User: The target is a Tyr recombinase domain-containing protein from Thermodesulfobacteriota, possibly a single domain of it, and the binder is a 63-residue minibinder.

Target: MQNPCDSPILKKIFRVARGNQWKIIEKDIVDEIIFKTDNPRDRLMLELMGRGGMRVGEVLNLRAKDVDNQKLFLKSPKSGRQSEVVFIPKKVADRLREYIRANGFKGDQRIFPMGYTGARGIVKRAGRRVGIDLKPHDLRRHAATYASRSGAPLEIVSKIILRHANLSTTQIYLGRISDEEAIRWVENIYG

Starting design: MSENLTQEQREGYGITDEDIQDAIDLAEIIRTSGGIDASIARDDLADLLDAIREARRRAAEAQ

Predicted structure:
Amino acid sequence: MQNPCDSPILKKIFRVARGNQWKIIEKDIVDEIIFKTDNPRDRLMLELMGRGGMRVGEVLNLRAKDVDNQKLFLKSPKSGRQSEVVFIPKKVADRLREYIRANGFKGDQRIFPMGYTGARGIVKRAGRRVGIDLKPHDLRRHAATYASRSGAPLEIVSKIILRHANLSTTQIYLGRISDEEAIRWVENIYG
Amino acid sequence: MSENLTQEQREGYGITDEDIQDAIDLAEIIRTSGGIDASIARDDLADLLDAIREARRRAAEAQ
């Protein structure tokens, strides 16, 4: 993928940035945001981003057939083939299964049939309930930060949570983890 | 473009000035940050730019 900053759209409509909108959101706040979200669809979307590390586009493209208990099979938009697997907690998986059943979604049907602006609006409204300007990337950053602070090895955060190929990007963020901790986490997560 | 999208579908397919400003802010994060922050911002910006391009295509087709 080309660097999005070189996009013709941005070059044609460039505006001055509003400043730093990027913050680390603490676990208790994210938990409260999710807890206060009563709509089952919206709550699931927030959980997938904040506890599954999913990008907004991945959530929006998720189909009923992509859900297999705690495994979500992500289809690459560019290749058209399954490219990645996301793992979610059992309680999230149970709620997701019931949501799909209750709404009658089947096969190739998207289970969150909306566009990017709709999803961003859900996240923004959820953040307003606790007085913050919440963006989808705040939730994904929280998922990575929480995994790292819980002791997950750098490779696990990069490859399993964020699904990035480049470990050096994650190293700057996560600081130093001992070899022993890395091995222990691999055994705990994969074993 | 379909004229009779449901309200929920219409909420999801429009692009606002706030969305454009968010794209600009994400680009600034990418330019001024490193590591995981820049990487996450790149993913979000790519998704948002795709949405903007699609909205523009639909608007052009409606004329």

How does it sit?

Model: All structures and outcomes here are computed predictions, untested by experiment. The binder's first helix meets target residues 114–116, while its second and third present acidic side chains to the target's Arg55, Arg120, Lys124, Lys135, Arg140 and Arg141. Each variant is compared with the template, the best design so far.

User: Take serine in place of the binder's Gly12, whose backbone hydrogen-bonds to target Gly115 and Tyr116, and valine in place of Ala23, which grazes target Leu10. Does predicted association weaken or strengthen?

Model: It weakens. No reliable pose emerges, and this pair alone cannot show which mutation is responsible.

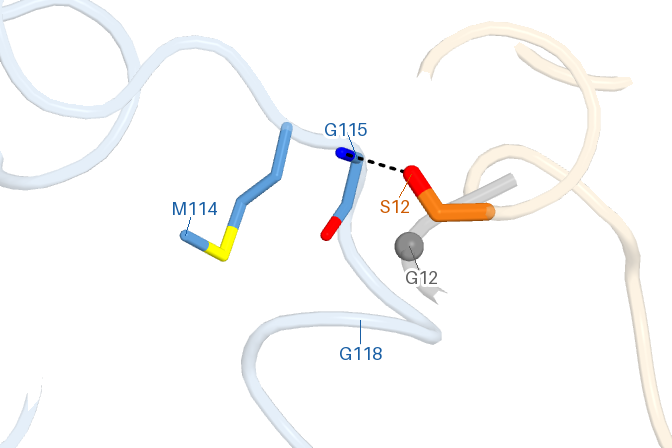
Serine in place of Gly12 near target Met114, Gly115 and Gly118, with the old side chain gray, the new orange and target residues blue. Each close-up shows one of several predicted models, with close polar atoms joined by dashes; a bond that most other predictions lack is treated as absent in the text.

User: Histidine in place of Leu26 and glycine in place of Asp37. Leu26 rests on target His137; Asp37 hydrogen-bonds to target Trp22 and pairs with Arg141. Claim: this binds better. Agree?

Model: Disagree; it is predicted to bind worse, with uncertain placement. Glycine removes a charge and may loosen the helix, but histidine could also contribute.

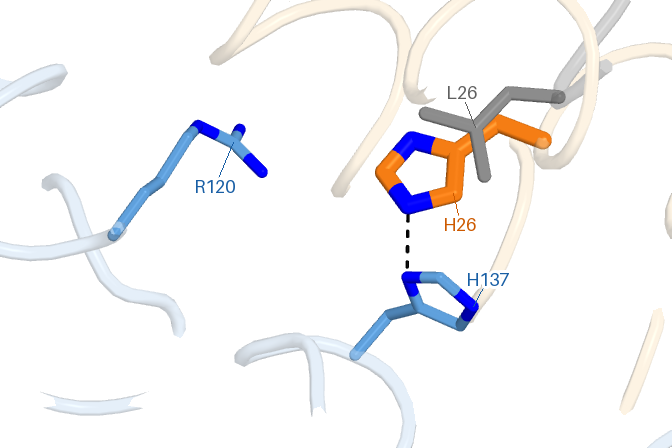
Histidine in place of Leu26, with target Arg120 and His137.

User: Should serine in place of Gly12 be avoided on its own, given those backbone bonds?

Model: Not necessarily; it is predicted to be neutral, so the template stays. Serine touches target Met114 and bonds to the Gly115, Thr117 and Gly118 backbones, while binder Asp44 and Leu45 lose contacts. This implicates Val23, alone or in combination, in the earlier drop.

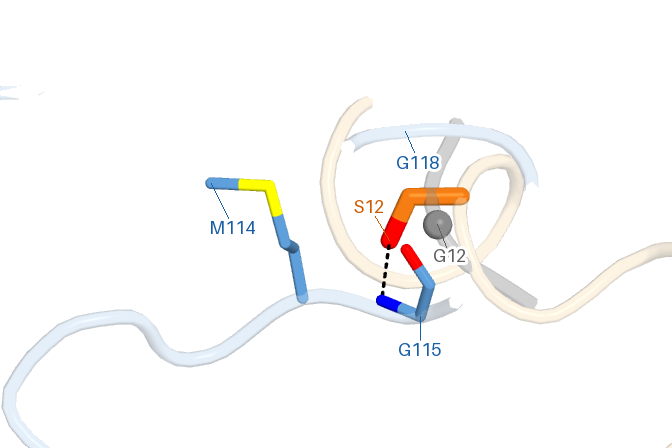
Serine in place of Gly12, with target Met114, Gly115 and Gly118.

User: Now valine in place of both Tyr13 and Leu45. Tyr13 hydrogen-bonds to target Arg110 and covers Met114 and Gly115; Leu45 touches target Pro4 and Leu10. Weaker or stronger?

Model: Weaker, by prediction, with no settled pose. Valine is shorter than either and a poorer helix former, so both sites may suffer.

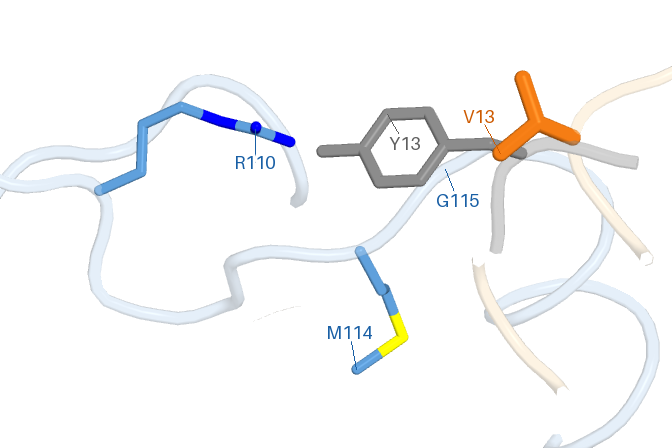
Valine in place of Tyr13, with target Arg110, Met114 and Gly115.

User: Claim: serine in place of Ala46, which touches target Met1, improves binding.

Model: Disagree; the prediction is about equal, though the pose is too uncertain to interpret. The template stays.

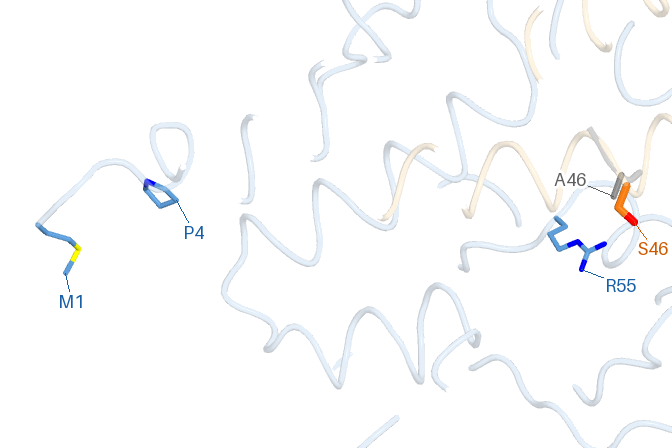
Serine in place of Ala46, with target Met1, Pro4 and Arg55.

User: Asp44 lies against target His137 and bonds to its backbone. Should glutamate in place of Asp44 be avoided?

Model: No, it boosts predicted binding and becomes the template. Glu44 keeps those contacts, adds hydrogen bonds to target Tyr116 and His137, and touches Pro136. The extra methylene probably supplies the reach. The binder also shifts, settling its Asp47 against target Val56 and Gly57.

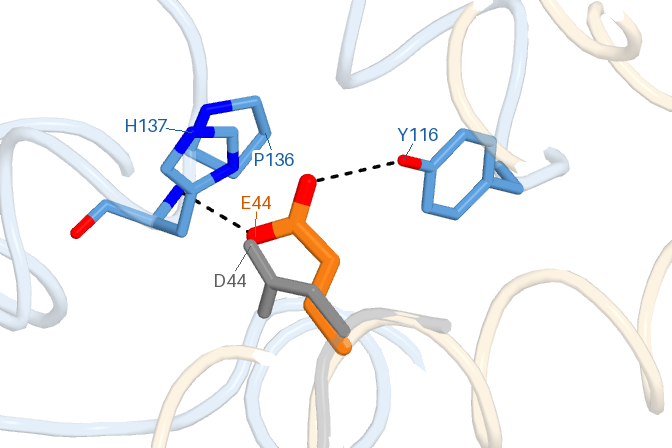
Glutamate in place of Asp44, with target Tyr116, Pro136 and His137.

User: Next, isoleucine in place of Asp19 and lysine in place of Asp22. Both pair with target Arg120; Asp19 also contacts Tyr116 and Thr117, and Asp22 pairs with Lys135. What happens to association?

Model: It is predicted to weaken greatly, leaving no credible pose. Removing two negative charges and adding a positive one plausibly clashes with this basic patch.

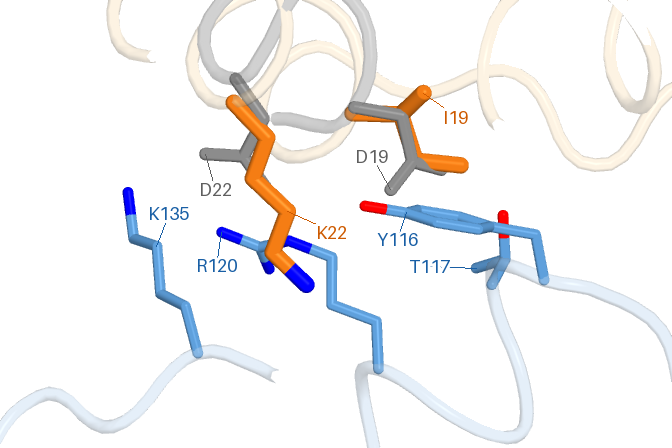
Isoleucine in place of Asp19 and lysine in place of Asp22, overlaid on the earlier pose, with target Tyr116, Thr117, Arg120 and Lys135.

User: Tyrosine in place of Gly12, which bonds to the backbone of target residues 115–118, and glutamine in place of Asp47, which pairs with target Arg55. Agree that this binds better?

Model: Disagree; modelled binding is worse and the placement unclear. The ring may crowd the target's backbone, and glutamine cannot form the salt bridge.

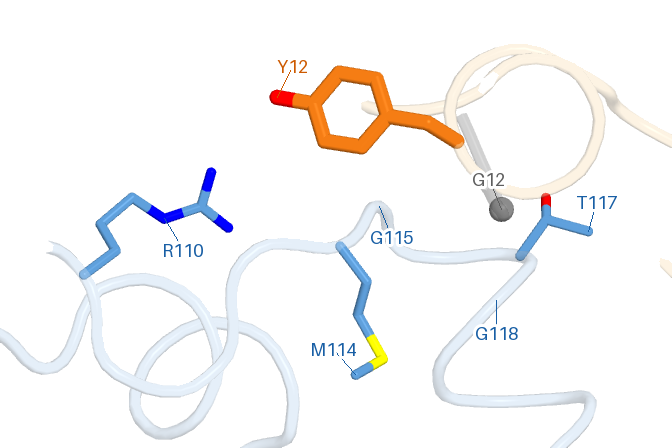
Tyrosine in place of Gly12, with target Arg110, Met114, Gly115, Thr117 and Gly118.

User: Alanine in place of Asp37, the partner of target Arg141, comes with glutamate in place of Asp50, which has no lasting contact. Should this be avoided?

Model: Yes, predicted binding drops. Losing the Asp37 charge is the likelier cause, though no dependable pose confirms it.

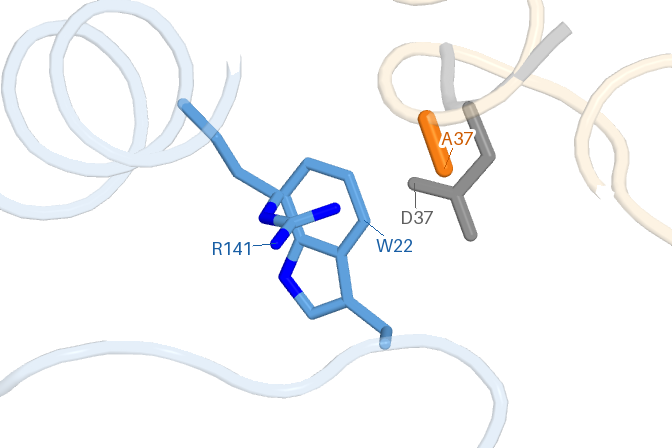
Alanine in place of Asp37, with target Trp22 and Arg141.

User: What about histidine in place of Glu11, which brushes target Met114 and Gly115, plus glutamine in place of Asp37, again facing Arg141?

Model: Predicted association weakens sharply, and the pose is unresolved. Both mutations remove negative charge, which may matter against so basic a surface.

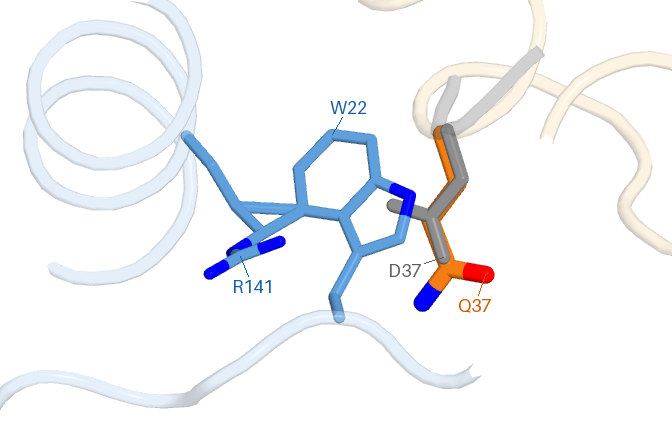
Glutamine in place of Asp37, with target Trp22 and Arg141.

User: Threonine in place of Ile29, which rests on target Trp22, and aspartate in place of Ala46, now just skimming target Arg55. Claim: binding improves.

Model: Agree, it is predicted to bind better, and both mutations enter the template. Each keeps its predecessor's contact, so the contacts don't explain the gain. Added negative charge near Arg55 might help.

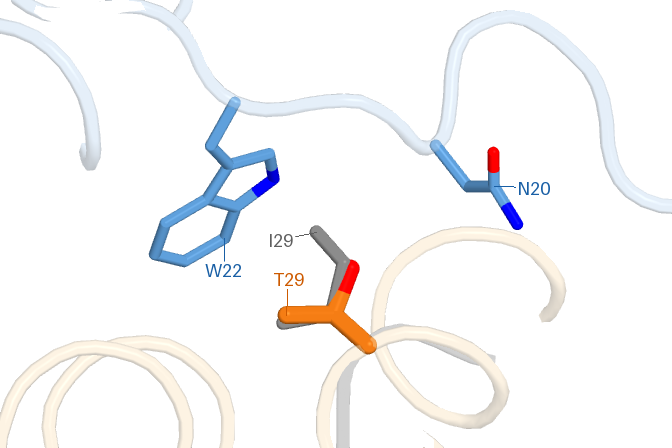
Threonine in place of Ile29, with target Asn20 and Trp22.

User: Methionine in place of Glu18 and threonine in place of Ile40. Glu18 pairs with target Arg120 and Lys124; Ile40 nestles among target Trp22, His137, Arg141 and Leu162. Avoid this?

Model: Yes, expected binding falls. Met18 touches the same partners without salt bridges. Thr40 hydrogen-bonds to His137 but leaves Trp22 and Leu162, and the binder shifts. Lost charge pairing or lost hydrophobic contact could each be responsible.

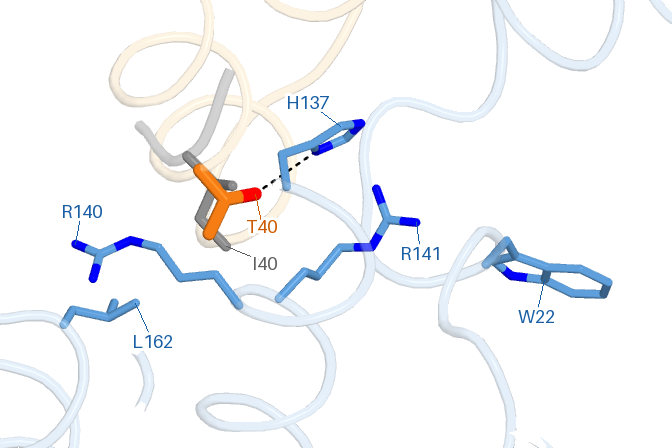
Threonine in place of Ile40, with target Trp22, His137, Arg140, Arg141 and Leu162.

User: Does phenylalanine in place of Gly14, a loop residue whose backbone bonds to target Thr117, weaken or strengthen association?

Model: It strengthens it in the prediction and is carried forward. The backbone bond remains, but the ring touches no target residue, so any effect is probably indirect. Elsewhere, binder Asp46 replaces Asp50 as the partner of target Lys78, and Glu44 loses its bond to target Tyr116.

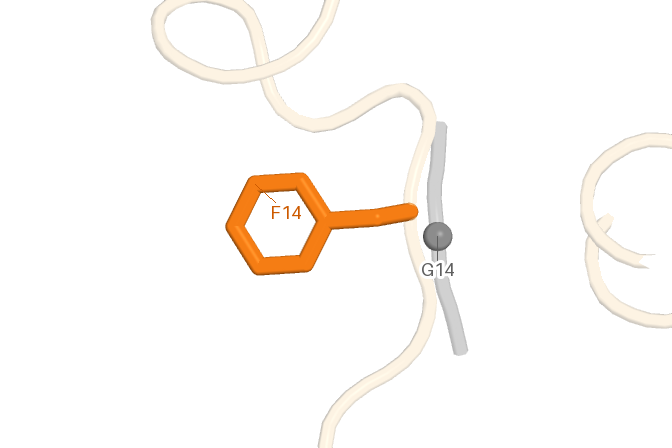
Phenylalanine in place of Gly14, with no target residue close enough to draw.

User: Serine in place of Gly12 returns, with alanine in place of Asp19. Gly12 bonds to target Thr117; Asp19 contacts target Tyr116, Thr117 and Arg120. A better binder?

Model: Yes, by prediction, and it becomes the template. Ser12 adds a bond to the target's Gly115 backbone, while Ala19 keeps only Tyr116. The pose shifts, linking binder Gln9, Asp22 and Asp25 to target Pro113, Tyr116 and Lys135 respectively. That may explain the gain, but serine was neutral only on an earlier template, so neither mutation earns sole credit. The charge at 19 appears dispensable.

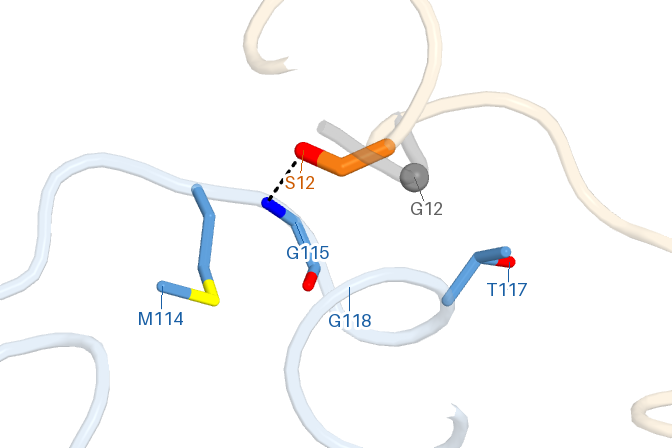
Serine in place of Gly12, with target Met114, Gly115, Thr117 and Gly118.

User: Should we avoid threonine in place of Ile15, which grazes target Thr117, with leucine in place of Asp37, now resting on target Trp22?

Model: Yes, predicted binding drops steeply, with no trustworthy pose. Every variant replacing Asp37 fares worse, suggesting it matters, though each carries a second mutation.

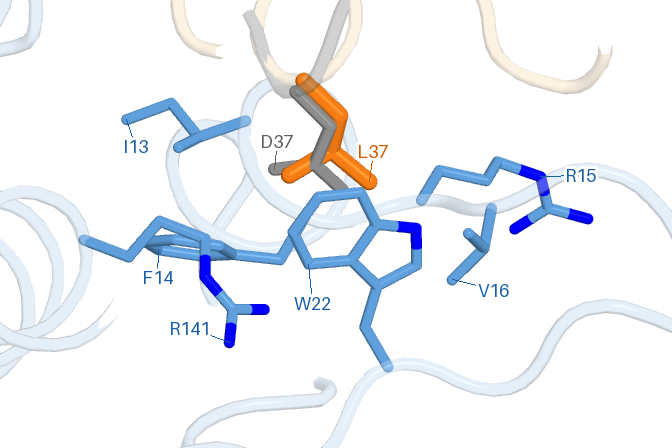
Leucine in place of Asp37, overlaid on the earlier pose, with target residues 13–16, Trp22 and Arg141.

User: And glutamate in place of Ser12, which bonds to the backbones of target Gly115 and Thr117? Weaker or stronger?

Model: Much weaker, as modelled. Glu12 loses both bonds and merely touches target Gly118, while binder Gln9 and Ala19 lose contacts. The site probably has room only for a small residue.

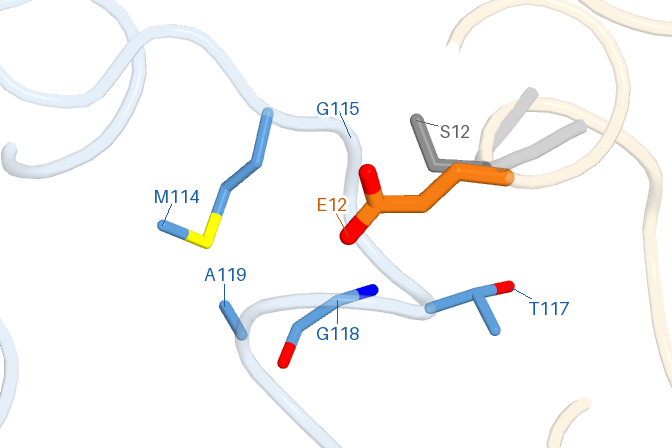
Glutamate in place of Ser12, with the old binder overlaid on the new pose beside target Met114, Gly115 and residues 117–119.

User: Which design is best overall?

Model: The one carrying Ser12, Phe14, Ala19, Thr29, Glu44 and Asp46. It is predicted to bind far better than the start, with a confidently modelled interface.

Final design: MSENLTQEQRESYFITDEAIQDAIDLAETIRTSGGIDASIARDELDDLLDAIREARRRAAEAQ

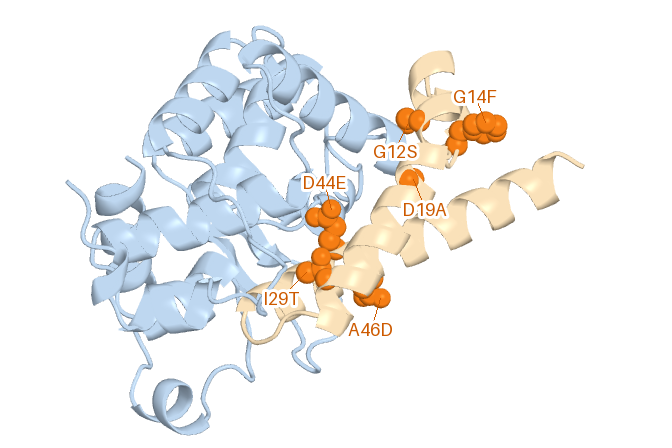
The final complex, with the target pale blue, the binder pale orange and side chains differing from the start as orange spheres.

User: What does this target want from a binder?

Model: The predictions favor acidic side chains facing its basic ones: binder Glu18, Asp22 and Asp25 toward target Arg120, Lys124 and Lys135, and binder Asp43 and Asp47 toward target Arg55 and Arg140. Position 44 favors glutamate, reaching target His137. Position 12 suits glycine or serine, beside Tyr13 lying on target Met114, and Phe14 helps for unclear reasons. Hydrophobic contact comes from binder Ile36 and Ile40 on target Leu162, and Leu48 on target Tyr116.

The predictions argue against large residues at 12 and, less firmly because the mutations came in pairs, against valine at 23, lysine at 22, shrinking Tyr13 or Ile40, and removing the charge at 18, 37 or 47.